A nanobody against a PIN domain-containing protein

The starting design is a 125-residue nanobody that sits against a largely helical patch of a PIN domain-containing protein from Burkholderiaceae. All structures and binding outcomes here are predictions from a modelled interface, not measurements.

The target, possibly a single domain of the full protein: MKALPTISKPVVLPDASVWFSAYAFGWGYRAFSIPAEVLREQLGAADTTRSQLALAFELGRKRISLSIEKCSSADAGERIALRTLDV

The starting nanobody: DVQLVESGGGLVQPGGSLRLSCAASGFTLSSYAMGWFRQAPGKEREFIGAILANEDKAEYADSEQGRFTISRDNSKNTLYLQMNSLRPEDTAVYYCAKVEDVGAPLIRAEFYDYWGQGTLVTVSS

In silico complex, binder last:
């Protein structure tokens, strides 16, 4: 059976985007970013402070995992920008 | 029928502790994400924290600074909020709430489908 990728701790950047990476056997290792507006609109962060973005990320880990499971690979090593968290 | 009933509120002195209960019926509590909110007079409901479906992991808003703990007892189908080091600013009506949709934003009160009636906590000398 397929396993959802394991998601790293988030890193909140100065532009309020959130970086993370994910790994699953057979799926590999991939790097991602989530824009602040996606964290606000789809994961419910109240503002773009570090604490709110991190809280929304932590509460939304399953939705993020389901969303990235469907992503195609980017070119090798490139960080994939998630413009939506479709499940 | 889904029902949530909060209890355990009351008058407590600053620095005191209180454990609130949220008795759930009509669904298996551990199968859904559950949240705690509070509402002071004249203010909007404020997110306190949520416990995730099928896990004992909870996440909390920064405002309580580690003073509150969410847990559940599956044998009693009951959610708890342990509140320590209470302050007058914690005076509010406290609500538990249930989300129906997997993936709904748990911070936002408008995405919770079922609510209890609330229990009043007063922190005063």
């Amino acid at each position: 059976m397929k396993a959802l990728p394991t998601i790293s701790k988030p890193v909140v950047l100065p532009d309020a985007s959130v970086w993370f990476s994910a790994y699953a056997f057979g799926w590999g290792y991939r790097a991602f970013s989530i824009p602040a507006e996606v964290l606000r609109e789809q994961l419910g962060a109240a503002d773009t402070t570090r604490s709110q973005l991190a809280l929304a990320f932590e509460l939304g880990r399953k939705r993020i995992s389901l969303s990235i499971e469907k992503c195609s690979s980017a070119d090798a090593g490139e960080r994939i920008a998630l413009r939506t968290l479709d499940v | 029928d889904v029902q949530l009933v909060e209890s355990g509120g009351g008058l407590v002195q600053p620095g005191g502790s209180l454990r609130l209960s949220c008795a759930a019926s009509g669904f298996t509590l551990s199968s859904y994400a559950m949240g705690w909110f509070r509402q002071a007079p004249g203010k909007e409901r404020e997110f306190i924290g949520a416990i995730l479906a099928n896990e004992d992991k909870a996440e909390y808003a920064d405002s309580e600074q580690g003073r509150f703990t969410i847990s559940r007892d599956n044998s009693k189908n009951t959610l708890y909020l342990q509140m320590n080091s209470l302050r007058p600013e914690d005076t509010a009506v406290y609500y538990c709430a249930k989300v129906e949709d997997v993936g709904a934003p748990l911070i936002r009160a408008e995405f919770y489908d079922y609510w209890g009636q609330g229990t009043l906590v007063t922190v005063s000398s």

Residues are numbered sequentially along each chain, not by an antibody scheme. The binder's CDR3 loop supplies much of the interface, laying Pro105, Leu106, Ile107 and Arg108 across a mostly nonpolar surface formed by target Leu43, Gly44, Leu55, Ala56 and Leu59. The backbone of binder Gly103 makes a hydrogen bond to target Arg63.

In CDR2, binder Lys57 forms a salt bridge with target Glu58 while lying near the like charge of target Arg61, and binder Glu59 rests against target Glu58 and Leu59. From the framework, Phe47 meets target Leu55 and Leu59, and Asp62 touches target Ser51. Each step mutates the current lead, the best design so far, which at the outset is this one.

Step 1 changes binder Gly103 to Arg and Arg108 to Tyr. The glycine bonds through its backbone to target Arg63, and the arginine lies against target Gly44. The variant is predicted to bind far worse. It has no reliable modelled position on the target, so its contacts cannot be read. A positive charge near target Arg63 may be unfavorable, but either mutation could be responsible.

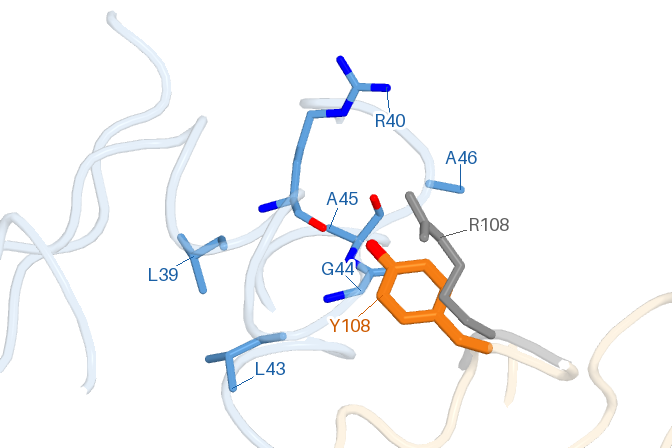
Arg108 to Tyr, overlaid on the earlier pose near target Arg40, Leu43 and Gly44, with the old side chain gray, the new one orange and target residues blue. Each close-up shows one of several predicted models, with close polar atoms joined by dashes; only those that persist from model to model count as bonds in the text.

Step 2 changes binder Ile107 to Pro, replacing a side chain that nestles among target Gly44, Leu55, Ala56 and Leu59. Predicted affinity decreases sharply, and the binder's placement becomes uncertain. Proline probably covers less of this nonpolar surface, and it also removes a backbone NH and restricts the shape of the loop.

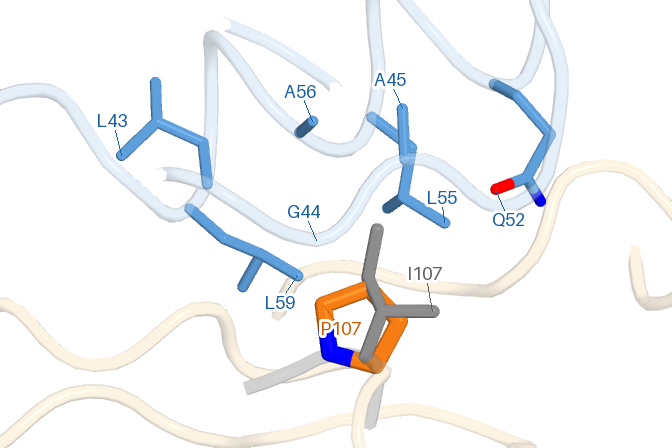
Ile107 to Pro, overlaid on the earlier pose among target Gly44, Leu55, Ala56 and Leu59.

Step 3 pairs Ile107 to Asn with Arg108 to Pro. Both binder residues touch target Gly44, and the isoleucine also reaches the helix bearing target Leu55 and Leu59. The result is a large predicted loss, with no dependable picture of the complex. A polar amide facing leucines and a newly constrained backbone are both plausible causes.

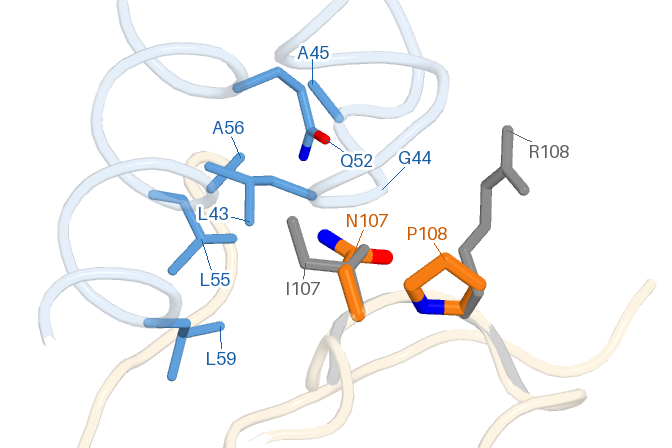
Ile107 to Asn and Arg108 to Pro, superposed on the earlier pose beside target Gly44, Leu55 and Leu59.

In step 4 the mutation is binder Pro105 to Ser, where the proline ring rests on target Leu43 and Gly44. The modelled interaction gets weaker, and the serine's contacts cannot be assigned with confidence. Serine is more polar and more flexible, so it may give up both a nonpolar contact and some of the loop's rigidity.

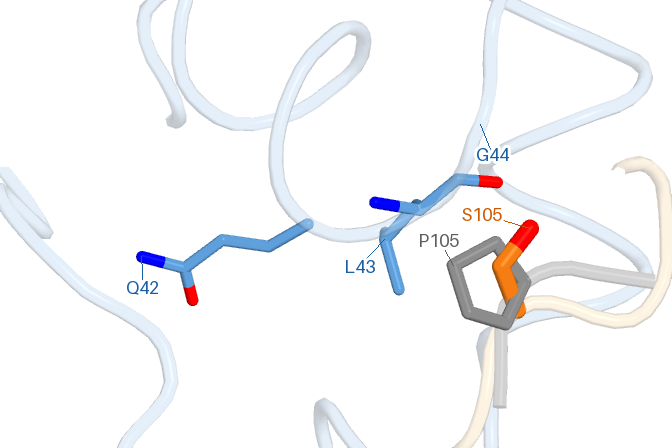
Pro105 to Ser beside target Gln42, Leu43 and Gly44.

Step 5 combines binder Gly103 to Asp, at the hydrogen bond to target Arg63, with Arg108 to Ala, next to target Gly44. The pair is expected to hurt badly, and no clear binding arrangement emerges. Aspartate might seem a natural partner for the target's arginine, but any attraction appears outweighed, perhaps by the cost of burying a charge or by the shortened side chain at 108.

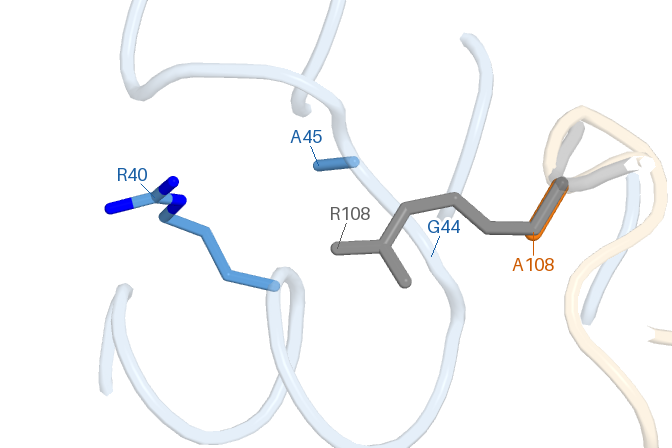
Arg108 to Ala, overlaid on the earlier pose near target Arg40, Gly44 and Ala45.

Step 6 changes binder Pro105 to Asp, again at the contact with target Leu43 and Gly44. This variant is predicted to bind much worse, a larger loss than with serine. Its placement is unresolved, but a carboxylate would probably have to shed water against a leucine and a stretch of backbone, with little in return.

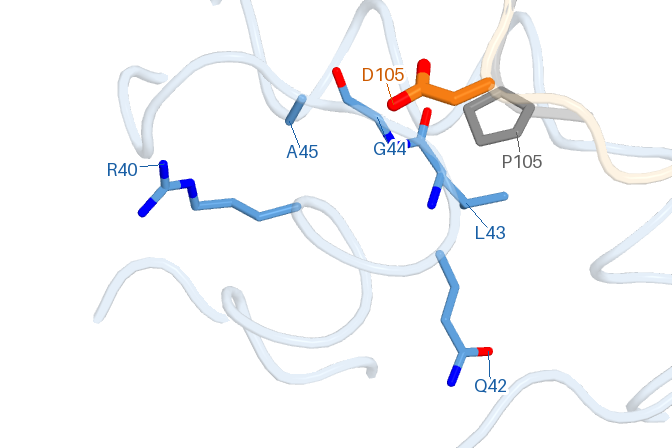
Pro105 to Asp, superposed on the earlier pose near target Arg40, Leu43 and Gly44.

Step 7 changes binder Leu106 to Val, at a position that leans on target Leu59. Predicted affinity decreases steeply, and the model no longer settles on a clear fit. Valine is still hydrophobic, but it is shorter and branches closer to the backbone. Reach and shape therefore seem to matter here as well as nonpolar character.

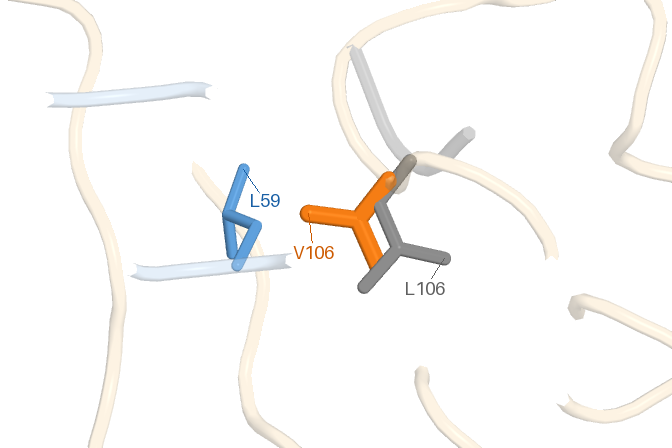
Leu106 to Val, overlaid on the earlier pose opposite target Leu59.

Step 8 brings together binder Gly103 to Trp and Arg108 to Gln, whose original partners are target Arg63 and Gly44 respectively. The modelled interaction gets far weaker, leaving no trustworthy contacts to inspect. Every variant lacking Arg108 has fared badly, but each carries a second mutation, so this loss cannot be pinned on either the glutamine or the bulky tryptophan.

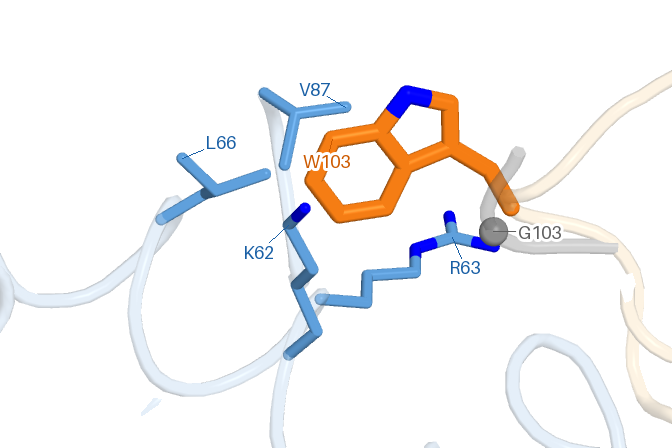
Gly103 to Trp, superposed on the earlier pose among target Lys62, Arg63, Leu66 and Val87.

Step 9 changes binder Pro105 to Phe, exchanging the small ring on target Leu43 and Gly44 for an aromatic one. A large predicted loss follows, and the bound geometry is uncertain. Hydrophobicity alone is apparently not enough at this position, where phenylalanine may be too big and cannot hold the backbone as proline does.

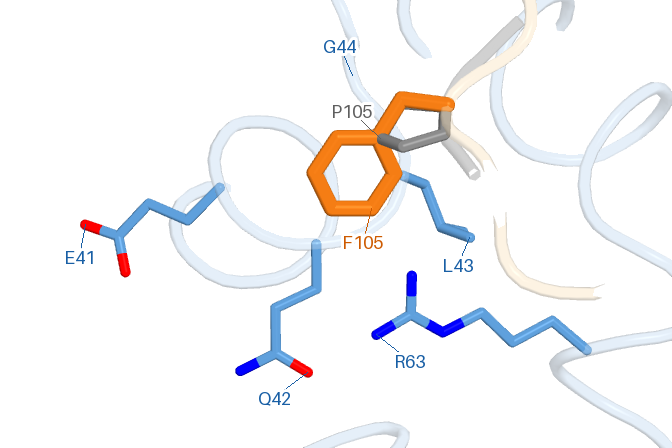
Pro105 to Phe with target Gln42, Leu43, Gly44 and Arg63.

Step 10 changes binder Ile107 to Asn and Arg108 to Asn, replacing residues that together cover target Gly44, Leu55, Ala56 and Leu59. The variant is predicted to bind far worse and cannot be placed reliably. As in step 3, short polar side chains may suit this surface poorly, though the two effects cannot be separated. The starting design remains the current lead.

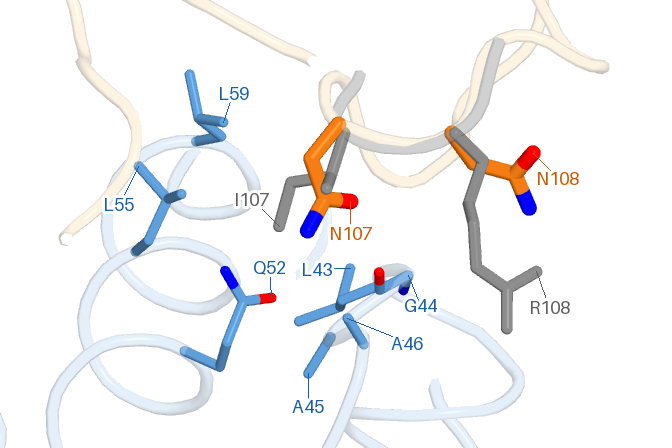
Ile107 to Asn and Arg108 to Asn, overlaid on the earlier pose near target Gly44, Leu55 and Leu59.

Step 11 changes binder Gly103 to Tyr, where the only contact has been the backbone hydrogen bond to target Arg63. Predicted affinity increases, and this variant becomes the current lead. The hydrogen bond persists, while the new ring lies against target Arg63 and Leu66. The gain probably comes from covering surface that glycine leaves open, since even arginine offers a nonpolar stem to rest against.

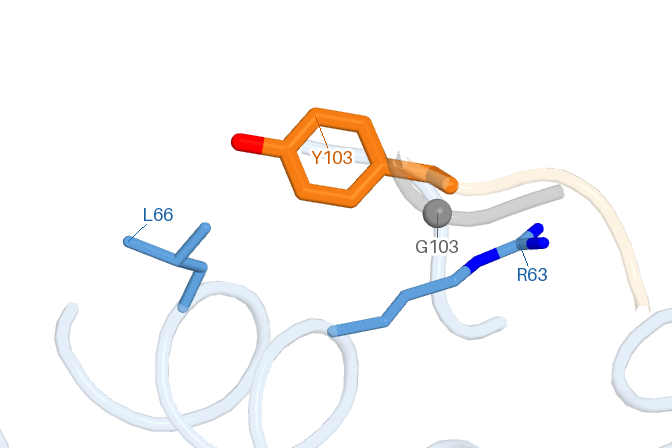
Gly103 to Tyr beside target Arg63 and Leu66.

Step 12, with Tyr103 in place, combines binder Glu59 to His and Pro105 to Ser. The glutamate touches target Leu59 and the like-charged Glu58, while the proline now rests only on target Leu43. The combination is expected to hurt greatly, and it yields no dependable structure. Serine at 105 was already unfavorable alone in step 4, so it likely contributes, but the histidine's share is unknown.

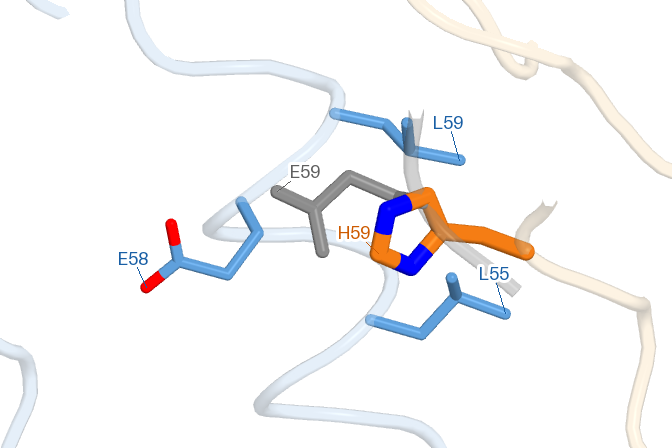
Binder Glu59 to His near target Leu55, Glu58 and Leu59.

Step 13 changes binder Pro105 to Ala at the contact with target Leu43. The modelled interaction gets weaker. Ala105 lies against target Leu59 instead and forms a backbone-to-backbone hydrogen bond with it. Binder Asp101 gains a salt bridge to target Arg63, and Tyr103 reaches target Lys62 and now bonds to the backbone of Arg63. However, binder Leu106 leaves target Leu59, and binder Asp62 leaves target Ser51. This rearrangement suggests that proline holds the loop in a register worth more than the new polar contacts.

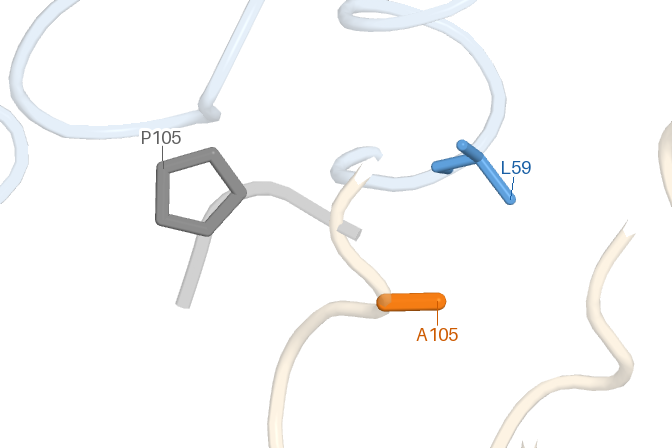
Pro105 to Ala beside target Leu59, with the old binder overlaid on the new pose.

Step 14 changes binder Ile107 to Gly, at the position set among target Gly44, Leu55, Ala56 and Leu59. Predicted affinity decreases greatly, and the binder's position is left in doubt. Removing the side chain likely opens a gap in the nonpolar interface and loosens the loop, which agrees with the other replacements of this isoleucine.

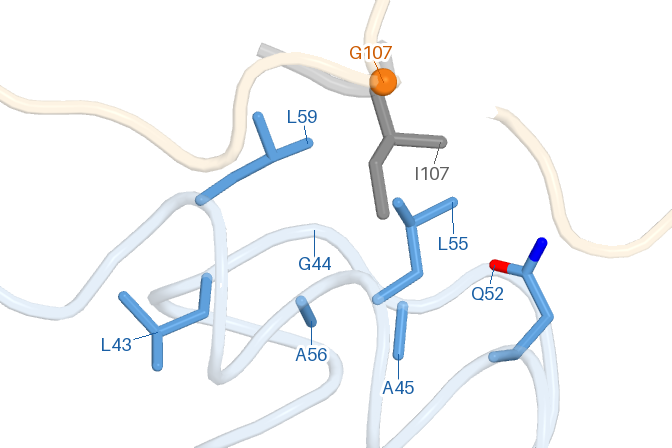
Ile107 to Gly, superposed on the earlier pose among target Gly44, Leu55, Ala56 and Leu59.

Step 15 pairs binder Glu59 to Leu with Val102 to Asp. The glutamate sits against target Glu58 and Leu59, whereas the valine has no consistent partner. The result is a predicted gain, and both mutations join Tyr103 in the current lead. The new leucine keeps the same neighbors without placing a negative charge beside target Glu58. Asp102 makes no lasting contact in this model, and Tyr103 extends to target Lys62. Relief of charge repulsion is a plausible explanation, although neither mutation is tested alone.

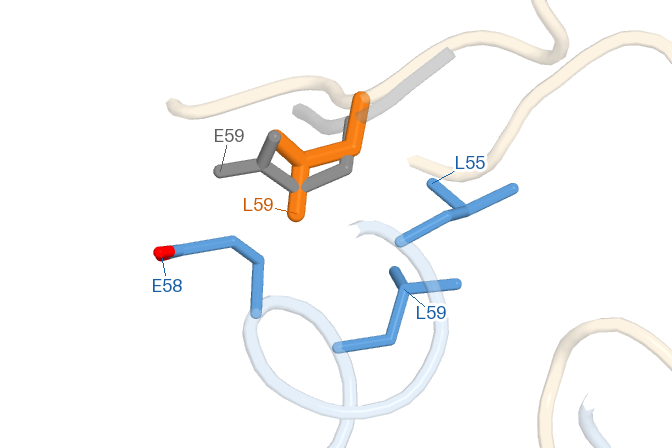
Binder Glu59 to Leu near target Leu55, Glu58 and Leu59.

Step 16 changes binder Tyr103 to Leu, replacing a ring that by now touches target Lys62, Arg63, Leu66 and Val87. The variant is predicted to bind better and becomes the current lead. Leucine touches the same residues, so the contacts alone do not explain the gain. A smaller aliphatic side chain may simply fit more comfortably against target Leu66 and Val87.

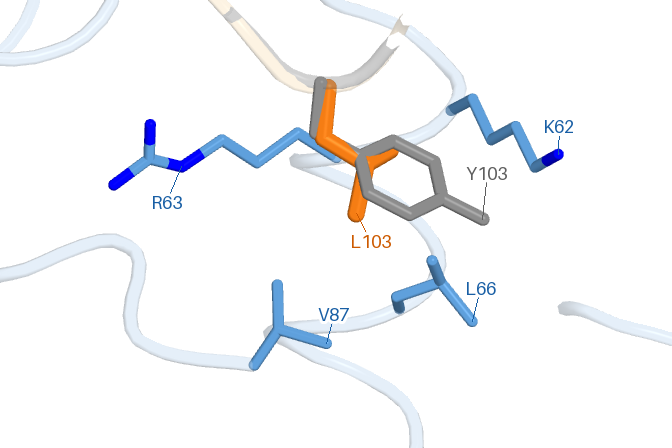
Tyr103 to Leu among target Lys62, Arg63, Leu66 and Val87.

Step 17 combines binder Leu59 to Ile, facing target Glu58 and Leu59, with Pro105 to Glu, facing target Leu43. The modelled interaction gets much weaker, with no reliable arrangement of the complex, and the current lead stands. The glutamate is the likelier cause, given the result with aspartate in step 6, but the isoleucine may also contribute.

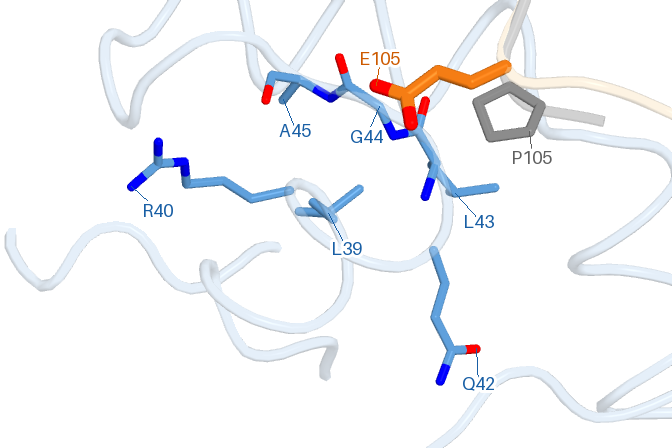
Pro105 to Glu, overlaid on the earlier pose near target Arg40, Leu43 and Gly44.

The best design of the series is the one from step 16: DVQLVESGGGLVQPGGSLRLSCAASGFTLSSYAMGWFRQAPGKEREFIGAILANEDKALYADSEQGRFTISRDNSKNTLYLQMNSLRPEDTAVYYCAKVEDDLAPLIRAEFYDYWGQGTLVTVSS

It differs from the start by Glu59 to Leu, Val102 to Asp and Gly103 to Leu, and it is predicted to bind far better, with a confidently modelled interface. In this complex binder Asp102 forms a salt bridge with target Lys62, a contact that was not steady when the mutation first appeared.

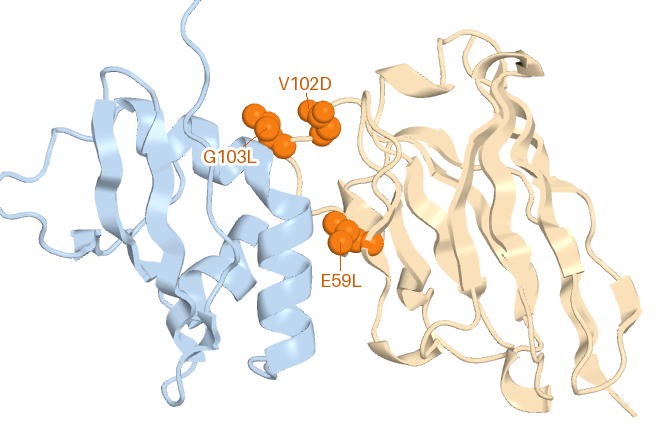
The whole final complex, with the target pale blue, the binder pale orange and the side chains that differ from the start as orange spheres.

Against this target, the predictions favor a closely fitted nonpolar CDR3. Binder Pro105 rests on target Leu43 and appears to set the loop's shape, Leu106 reaches target Leu59, and Ile107 covers the surface between target Gly44 and the helix bearing Leu55, Ala56 and Leu59. Binder position 103 does best with a hydrophobic side chain directed toward target Leu66 and Val87, with leucine ahead of tyrosine and tyrosine ahead of glycine.

Around that core, the predictions favor an uncharged leucine at binder position 59, beside target Glu58, together with an aspartate at 102, near target Lys62. Binder Phe47, Lys57 and Asp62 also make contacts but are untested, and Arg108 is prudent to keep, although it is never changed alone. The changes to avoid, by these predictions, are replacing Pro105, especially with an acidic or bulky residue, shortening Leu106, and trading Ile107 for glycine, proline or, probably, a polar side chain.